Q: The site on the archaeal ribosome assembly factor SBDS mixes charged side chains with threonines, a methionine and exposed backbone. How does a nanobody find a grip on such varied chemistry?

Target sequence: MTSAEHQKMLNSLAITLESQGITITHIDIAEMPEYFDEKYRSLPKPKERDGQTPDLEGMKGALRHLGEVKTYIKDDPNINAQLKAFTGREMNGKDIPLHIAVPKELKKELEKKLYKLGLYEKCKKGSIRIWS

Starting nanobody: QVQLQESGGGLVQPGGSLRLSCAASGRTFRRYIGSWFRQAPGKEREFVAVAPWGGGSPFYADSVQGRFTVSRDDAKNTVYLQMNSLKPEDTAVYYCAILEIDSSGDETYYWGQGTQVTVSA

Modelled complex:
């Protein structure tokens, strides 16, 4: 279920990633275009990867980046599958970075989830970034 | 069938300028990202600059920021790289790349053959 909070955070994540040199190529606007900058409204939706679809995709140079907004963690039955699908991929011999936007109050819960899933080393090397 | 043709490379003195062009033929692109990469002898290919479509800001590698400017002319299906204040370390084969994204969101990469840029006193 897609909420207004989720969509507003997705717009903010897209803007943040552009400030990092990432060109946004795909973004999942769930019939709420009013929350998005006009430049995102005509972009296609992201593509499915390993049964999971990220909230946005972009490119920094020749490297793909994925973005995901999580507004809840412990009650999300699909989060483990999503995190595994989005972090297990490489492009040109490098990890495809995953950017996760969460509310500040959920940051520690997300960090614990990533640790439990064995993804700590990817966080340390910057292949997983948390934005809050 | 899409073909990319780079041009504008050559020999130039330090501090000089060159303008590279990358012309795409075969059909008109609706959505594309134009990019430049370079490869010096014995080194890996590295990102130089990207020209995103509509509304997006260009982005540059730190080593060329402030000296290079990427642009595009959609009517001519052409991406440009204006290179100013050239240094010997800019010597490389420069490659154009186009990432096309269709209405379904499918991506196709096209690469040019490369054009040599040599910066030498």
């Amino acid at each position: 279920m897609t909420s207004a909070e989720h969509q507003k955070m997705l717009n903010s994540l897209a803007i943040t990633l552009e400030s990092q040199g990432i060109t946004i190529t795909h973004i999942d606007i769930a019939e709420m275009p009013e929350y998005f900058d006009e430049k995102y409204r005509s972009l296609p939706k992201p593509k499915e990867r390993d049964g999971q679809t990220p909230d946005l995709e972009g490119m920094k140079g020749a490297l793909r980046h994925l973005g995901e907004v999580k507004t809840y963690i412990k009650d999300d039955p699909n989060i483990n599958a999503q995190l595994k699908a989005f972090t297990g991929r490489e492009m040109n011999g490098k990890d495809i970075p995953l950017h996760i936007a969460v509310p500040k109050e959920l940051k520690k819960e997300l960090e614990k989830k990533l640790y439990k899933l064995g993804l700590y080393e990817k966080c340390k090397k910057g292949s997983i970034r948390i934005w809050s | 069938q899409v073909q990319l043709q780079e041009s504008g490379g050559g020999l130039v003195q330090p501090g000089g300028s060159l303008r590279l062009s990358c012309a795409a033929s075969g059909r008109t692109f609706r959505r594309y990202i134009g990019s430049w990469f370079r490869q010096a002898p014995g080194k890996e290919r590295e990102f130089v600059a990207v020209a995103p479509w509509g509304g997006g800001s260009p982005f540059y590698a730190d080593s060329v920021q402030g000296r290079f400017t990427v642009s595009r002319d959609d009517a001519k299906n052409t991406v440009y790289l204006q290179m100013n204040s050239l240094k010997p370390e800019d010597t490389a084969v420069y490659y154009c790349a186009i990432l096309e994204i269709d209405s379904s969101g499918d991506e196709t990469y096209y690469w040019g053959q490369g054009t040599q840029v040599t910066v030498s006193a």

A: It has to cover the nonpolar patches while finding partners for the polar groups it buries. Every structure and effect here comes from a prediction model, with no binding measurements behind it. Numbering runs sequentially along each chain, not by an antibody scheme.

Q: In the nanobody's CDR3, Glu107 lies against target His26 and forms a salt bridge with Arg64, but sits near the like-charged target Glu57. Does E107A make the binder stickier?

A: No, it is predicted to be less sticky, and the model cannot place the variant reliably. The salt bridge and packing probably outweigh any repulsion. The starting design remains the running best.

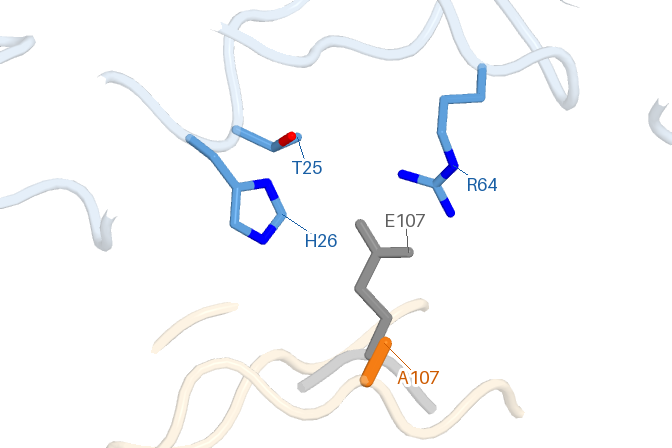
E107A overlaid on the earlier design's pose near Thr25, His26 and Arg64, with the old side chain gray, the new one orange and target residues blue. Throughout, dashed lines are the polar contacts of just the one model drawn; some don't hold up in repeat predictions, and the text doesn't count them.

Q: Gly56 in CDR2 has no consistent contact with the target. Is G56Q harmful or helpful?

A: Very helpful, by the prediction. Gln56 rests against target Glu18 and Ile24 and hydrogen-bonds to the Ile24 backbone, while binder Ser57 gains a backbone hydrogen bond to Glu18. Glutamine seems to have the reach and the amide to satisfy an exposed strand edge. This variant becomes the running best.

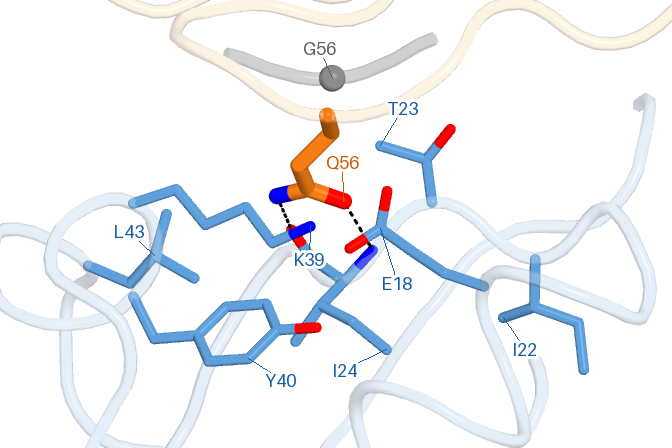
G56Q beside target Glu18, Ile24, Lys39 and Tyr40.

Q: Should S57T, at the serine with that backbone bond to Glu18, go into an affinity-maturation round?

A: It is optional, since predicted binding is unaffected. Thr57 keeps the bond, and its extra methyl apparently adds nothing. Ser57 stays.

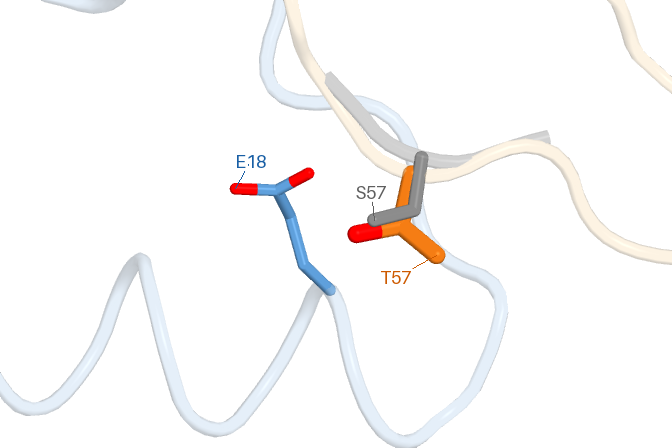
S57T beside target Glu18.

Q: Gly55 in CDR2 grazes target Lys39, and Asp106 in CDR3 forms a salt bridge with target Lys47. Does G55P/D106L leave the target bound more firmly than the running best does?

A: No, less firmly in the model. Pro55 settles against Lys39 and binder Tyr109 reaches target Met91, but Leu106 finds no lasting partner. Losing the salt bridge may be the cost, or proline may strain the loop; the pair cannot be separated. Neither is kept.

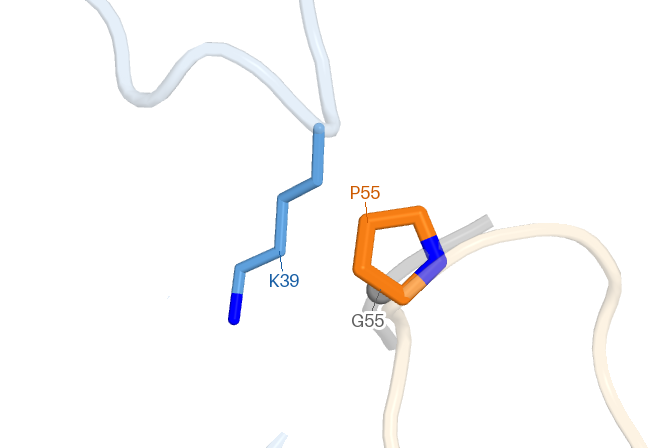
G55P beside target Lys39.

Q: Ile33 in CDR1 touches target Thr23, and Phe59 in CDR2 covers target Gln20 and Gly21. Would I33G/F59L outcompete the running best?

A: No, it is expected to lose badly, and no dependable binding arrangement emerges. Both changes remove hydrophobic surface, which plausibly hollows out the interface, though neither can be blamed alone.

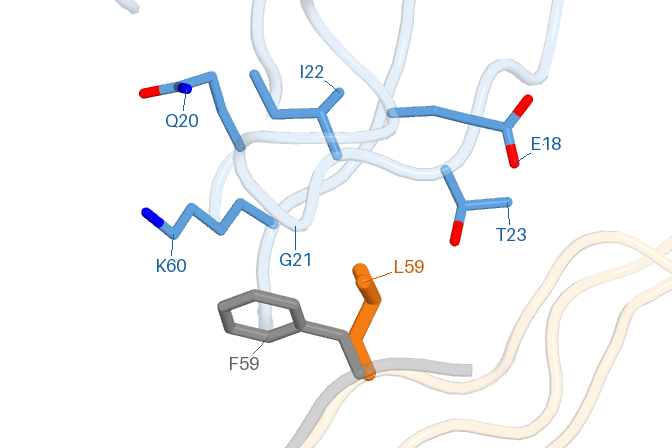
F59L overlaid on the earlier design's pose near target Gln20, Gly21 and Lys60.

Q: Ser104 in CDR3 makes a backbone hydrogen bond to target Lys47. Does S104N reduce the binder's hold?

A: No, the predicted hold is unaffected. Asn104 makes the same bond, which presumably depends little on the side chain. The running best stands.

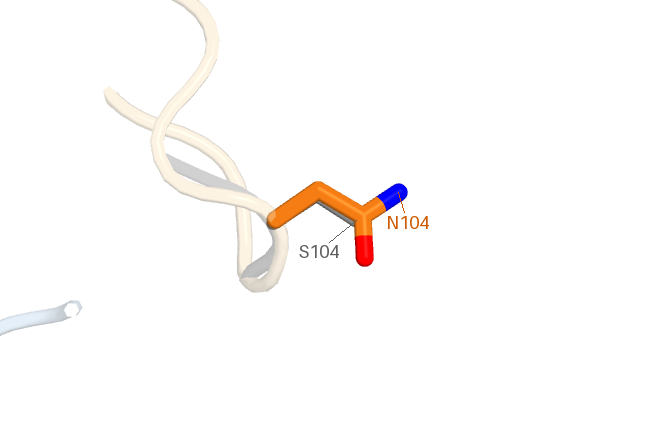
S104N, with no target residue near enough to be drawn.

Q: Ile101 in CDR3 leans on target Thr25 and His26. Does I101V make the binder stickier?

A: No, it is about equally sticky in the model. The shorter valine keeps Thr25 and lets go of His26, suggesting that the latter contact contributes little. Ile101 stays.

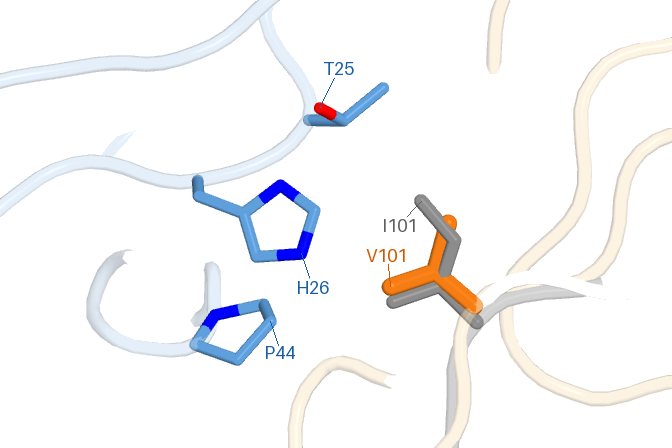
I101V near target Thr25, His26 and Pro44.

Q: Binder Gln56 touches Glu18 and Ile24 and bonds to the Ile24 backbone. Is Q56H harmful or helpful?

A: Harmful, the prediction suggests. His56 hydrogen-bonds to Glu18 and meets Lys39, but it gives up Ile24, and Ser57 loses its bond to Glu18. A rigid ring probably cannot put a polar group where the flexible glutamine does, so Gln56 is retained.

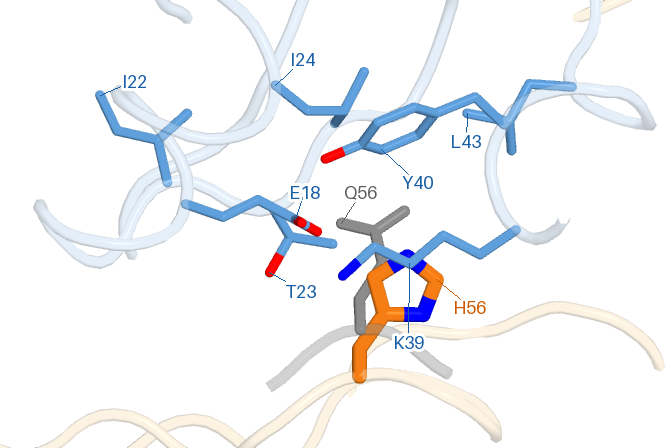
Q56H among target Glu18, Ile24 and Lys39.

Q: Ser103 in CDR3 only brushes target Pro44. Should S103E go into affinity maturation?

A: Optional, as computed binding hardly moves. Glu103 is just as peripheral, so its charge likely faces solvent. Binder Trp53 slips off target Thr25 at no evident cost. The change is not carried forward.

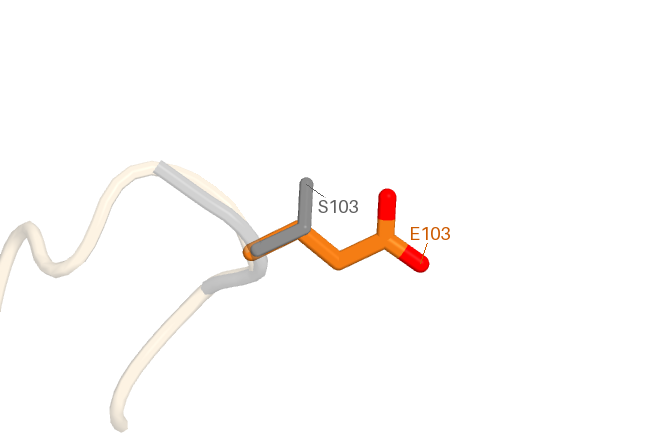
S103E, with no target residue close enough to show.

Q: Tyr109 in CDR3 lies on target Met59. Does Y109W bind the target more firmly than the running best?

A: Yes, more firmly, as modelled. Trp109 keeps Met59 and extends to target Ala62. The larger ring probably covers more of this nonpolar patch. The new running best carries G56Q/Y109W.

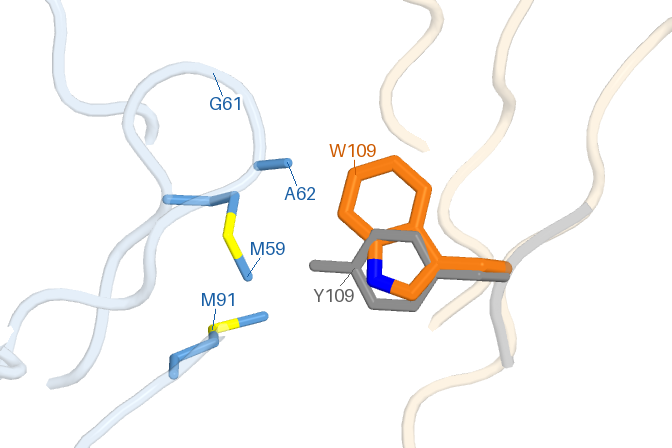
Y109W near target Met59, Gly61, Ala62 and Met91.

Q: Binder Ile33 touches Thr23, and Trp53 in CDR2 rests on target Leu43. Would I33L/W53P outcompete the running best?

A: Yes, it is predicted to. Leu33 spans target Thr23, Thr25 and Met59, while Pro53 just skims Thr23, and binder Glu107 no longer sits close to target Glu57. Leucine may fit the strand surface better, or proline may favorably shape CDR2, so the credit stays with the pair. Both join the running best.

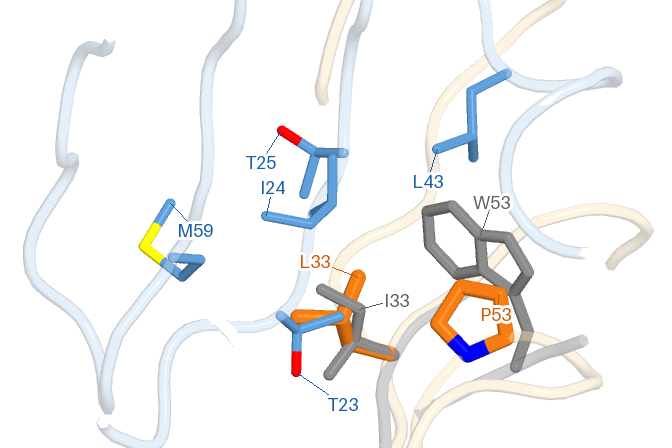
I33L/W53P near target Thr23, Thr25, Leu43 and Met59.

Q: With Leu33 in that position, and Glu107 still engaging His26 and Arg64, does L33I/E107P reduce the hold?

A: Yes, the predicted hold drops sharply. Ile33 keeps Thr23 and Met59 but misses Thr25, and Pro107 scarcely reaches Arg64. Binder Ser104 and Gly105 lose their backbone bonds to Lys47 and His26, and framework Phe37 leaves Ala62. Isoleucine served in earlier designs, so I suspect proline of distorting CDR3 as well as removing the salt bridge, but this variant does not isolate it. Neither change is kept.

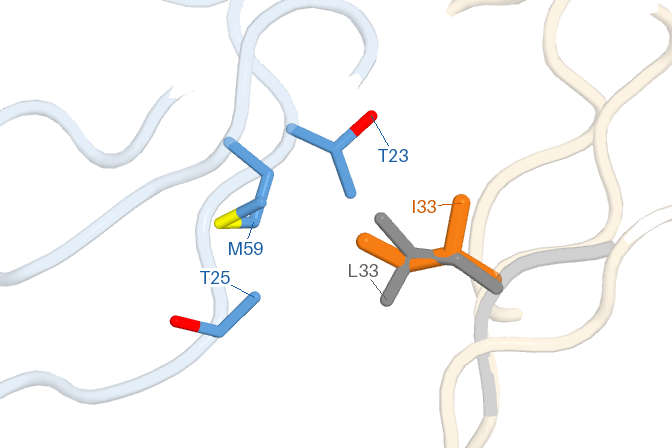
L33I near target Thr23, Thr25 and Met59.

Q: Leu99 in CDR3 also presses on target Met59. Does L99S make the binder stickier?

A: No, far less sticky by prediction, with no trustworthy placement on the target. Small, polar serine would likely leave a gap in the hydrophobic cluster around Met59. Leu99 stays.

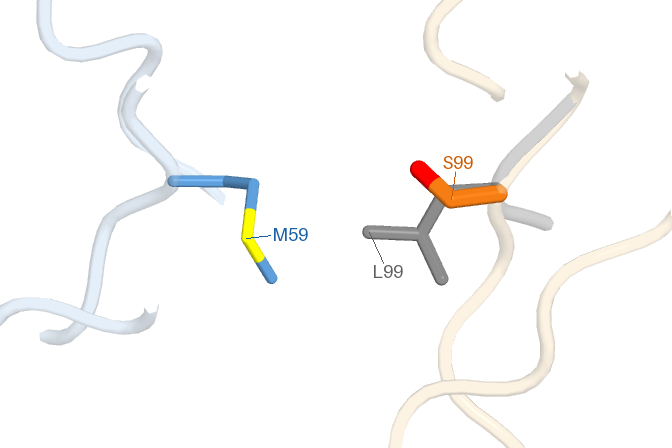
L99S overlaid on the earlier design's pose beside target Met59.

Q: Binder Phe59 still covers Gln20 and Gly21. Is F59Y harmful or helpful?

A: Neither, according to the model. Tyr59 covers the same residues, so the ring seems to do the work and the hydroxyl is merely tolerated. The running best is unchanged.

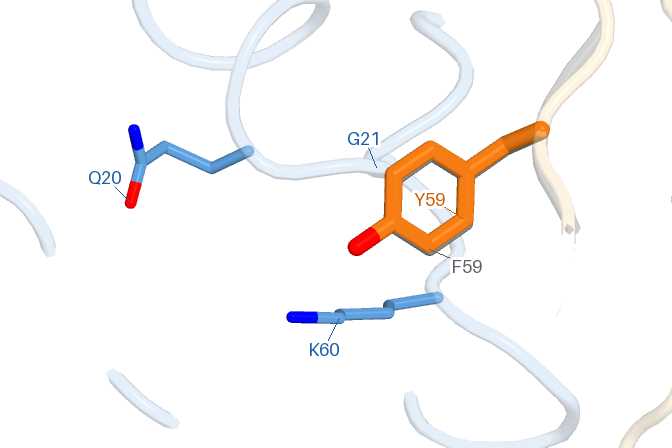
F59Y near target Gln20, Gly21 and Lys60.

Q: Binder Gln56 now touches target Lys39 and Tyr40 as well as Glu18 and Ile24, and retains its bond to the Ile24 backbone. Should Q56G go into affinity maturation?

A: No, it is expected to undermine binding severely. Glycine makes no lasting contact, Ser57 loses Glu18, and Leu33 loses Thr25. Binder Arg31 shifts from target Pro44 toward Ser42 and Leu43, which evidently does not compensate. Gln56 appears to anchor its neighbors too, and it stays.

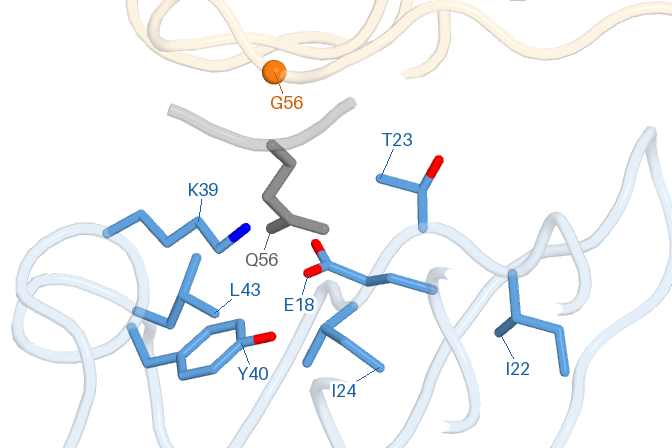
Q56G among target Glu18, Ile24, Lys39 and Tyr40.

Q: Back at binder Leu33, which spans Thr23, Thr25 and Met59, does L33F leave the target bound more firmly?

A: No, much less firmly in the prediction. Phe33 keeps the threonines but misses Met59, while Leu99 also loses Met59 and Trp109 loses Ala62. The ring is probably too bulky and pries the neighboring contacts apart, so leucine is retained.

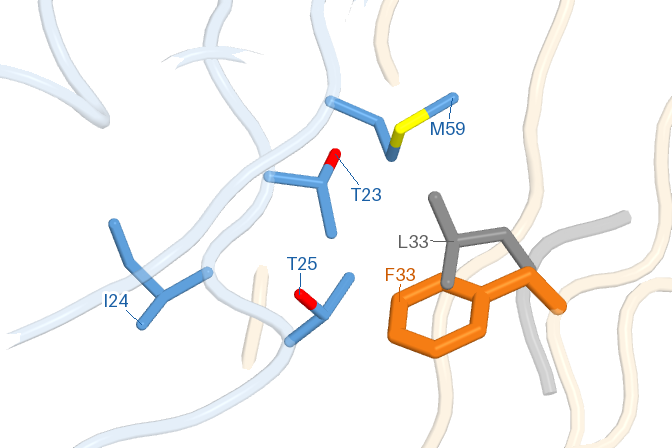
L33F near target Thr23, Thr25 and Met59.

Q: Would L33A, at that same leucine, outcompete the running best?

A: No, it is predicted to lose heavily, and the model settles on no convincing complex. Alanine is likely too short to bridge the threonines and Met59. Taken with phenylalanine, this suggests a space that suits a medium-sized side chain.

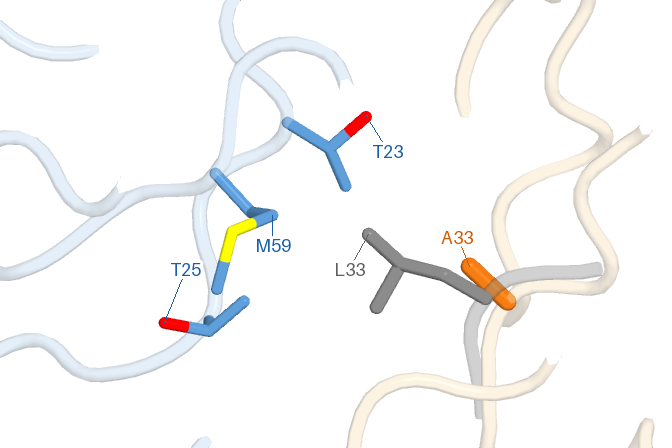
L33A overlaid on the earlier design's pose near target Thr23, Thr25 and Met59.

Q: Which design is best overall?

A: The one carrying I33L/W53P/G56Q/Y109W. It is predicted to bind far better than the start, with a confidently modelled interface.

Final nanobody: QVQLQESGGGLVQPGGSLRLSCAASGRTFRRYLGSWFRQAPGKEREFVAVAPPGGQSPFYADSVQGRFTVSRDDAKNTVYLQMNSLKPEDTAVYYCAILEIDSSGDETWYWGQGTQVTVSA

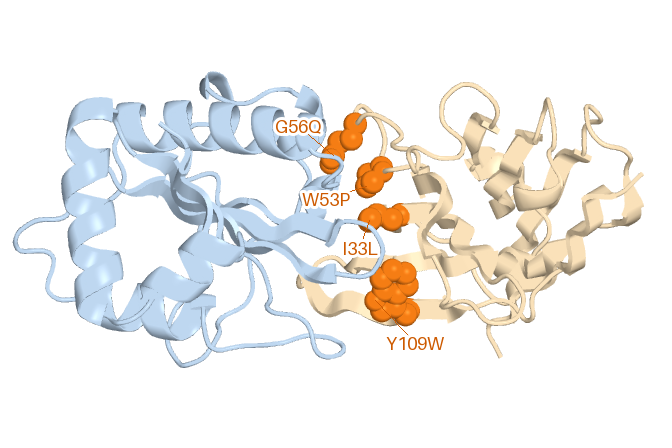
The whole final complex, with the target pale blue, the binder pale orange and the side chains that differ from the start as orange spheres.

Q: What does this target want from a binder?

A: The predictions favor a snug hydrophobic cluster over target Thr23, Thr25, Met59 and Ala62: leucine at binder position 33, adopted together with Pro53, leucine at 99 and tryptophan at 109. Framework Phe37 and Phe47 border it at target Gly61, although neither is varied. Position 59 accepts either phenylalanine or tyrosine over Gln20 and Gly21.

Around that core, they favor glutamine at 56 to bond with the Ile24 backbone, and glutamate at 107 facing Arg64. Asp106 opposite Lys47 also looks worth keeping, though that evidence comes from a paired change. Positions 57, 101, 103 and 104 tolerate the substitutions tried, without gain.

They disfavor a tiny or aromatic residue at 33, a small polar one at 99, glycine or histidine at 56, and alanine or probably proline at 107.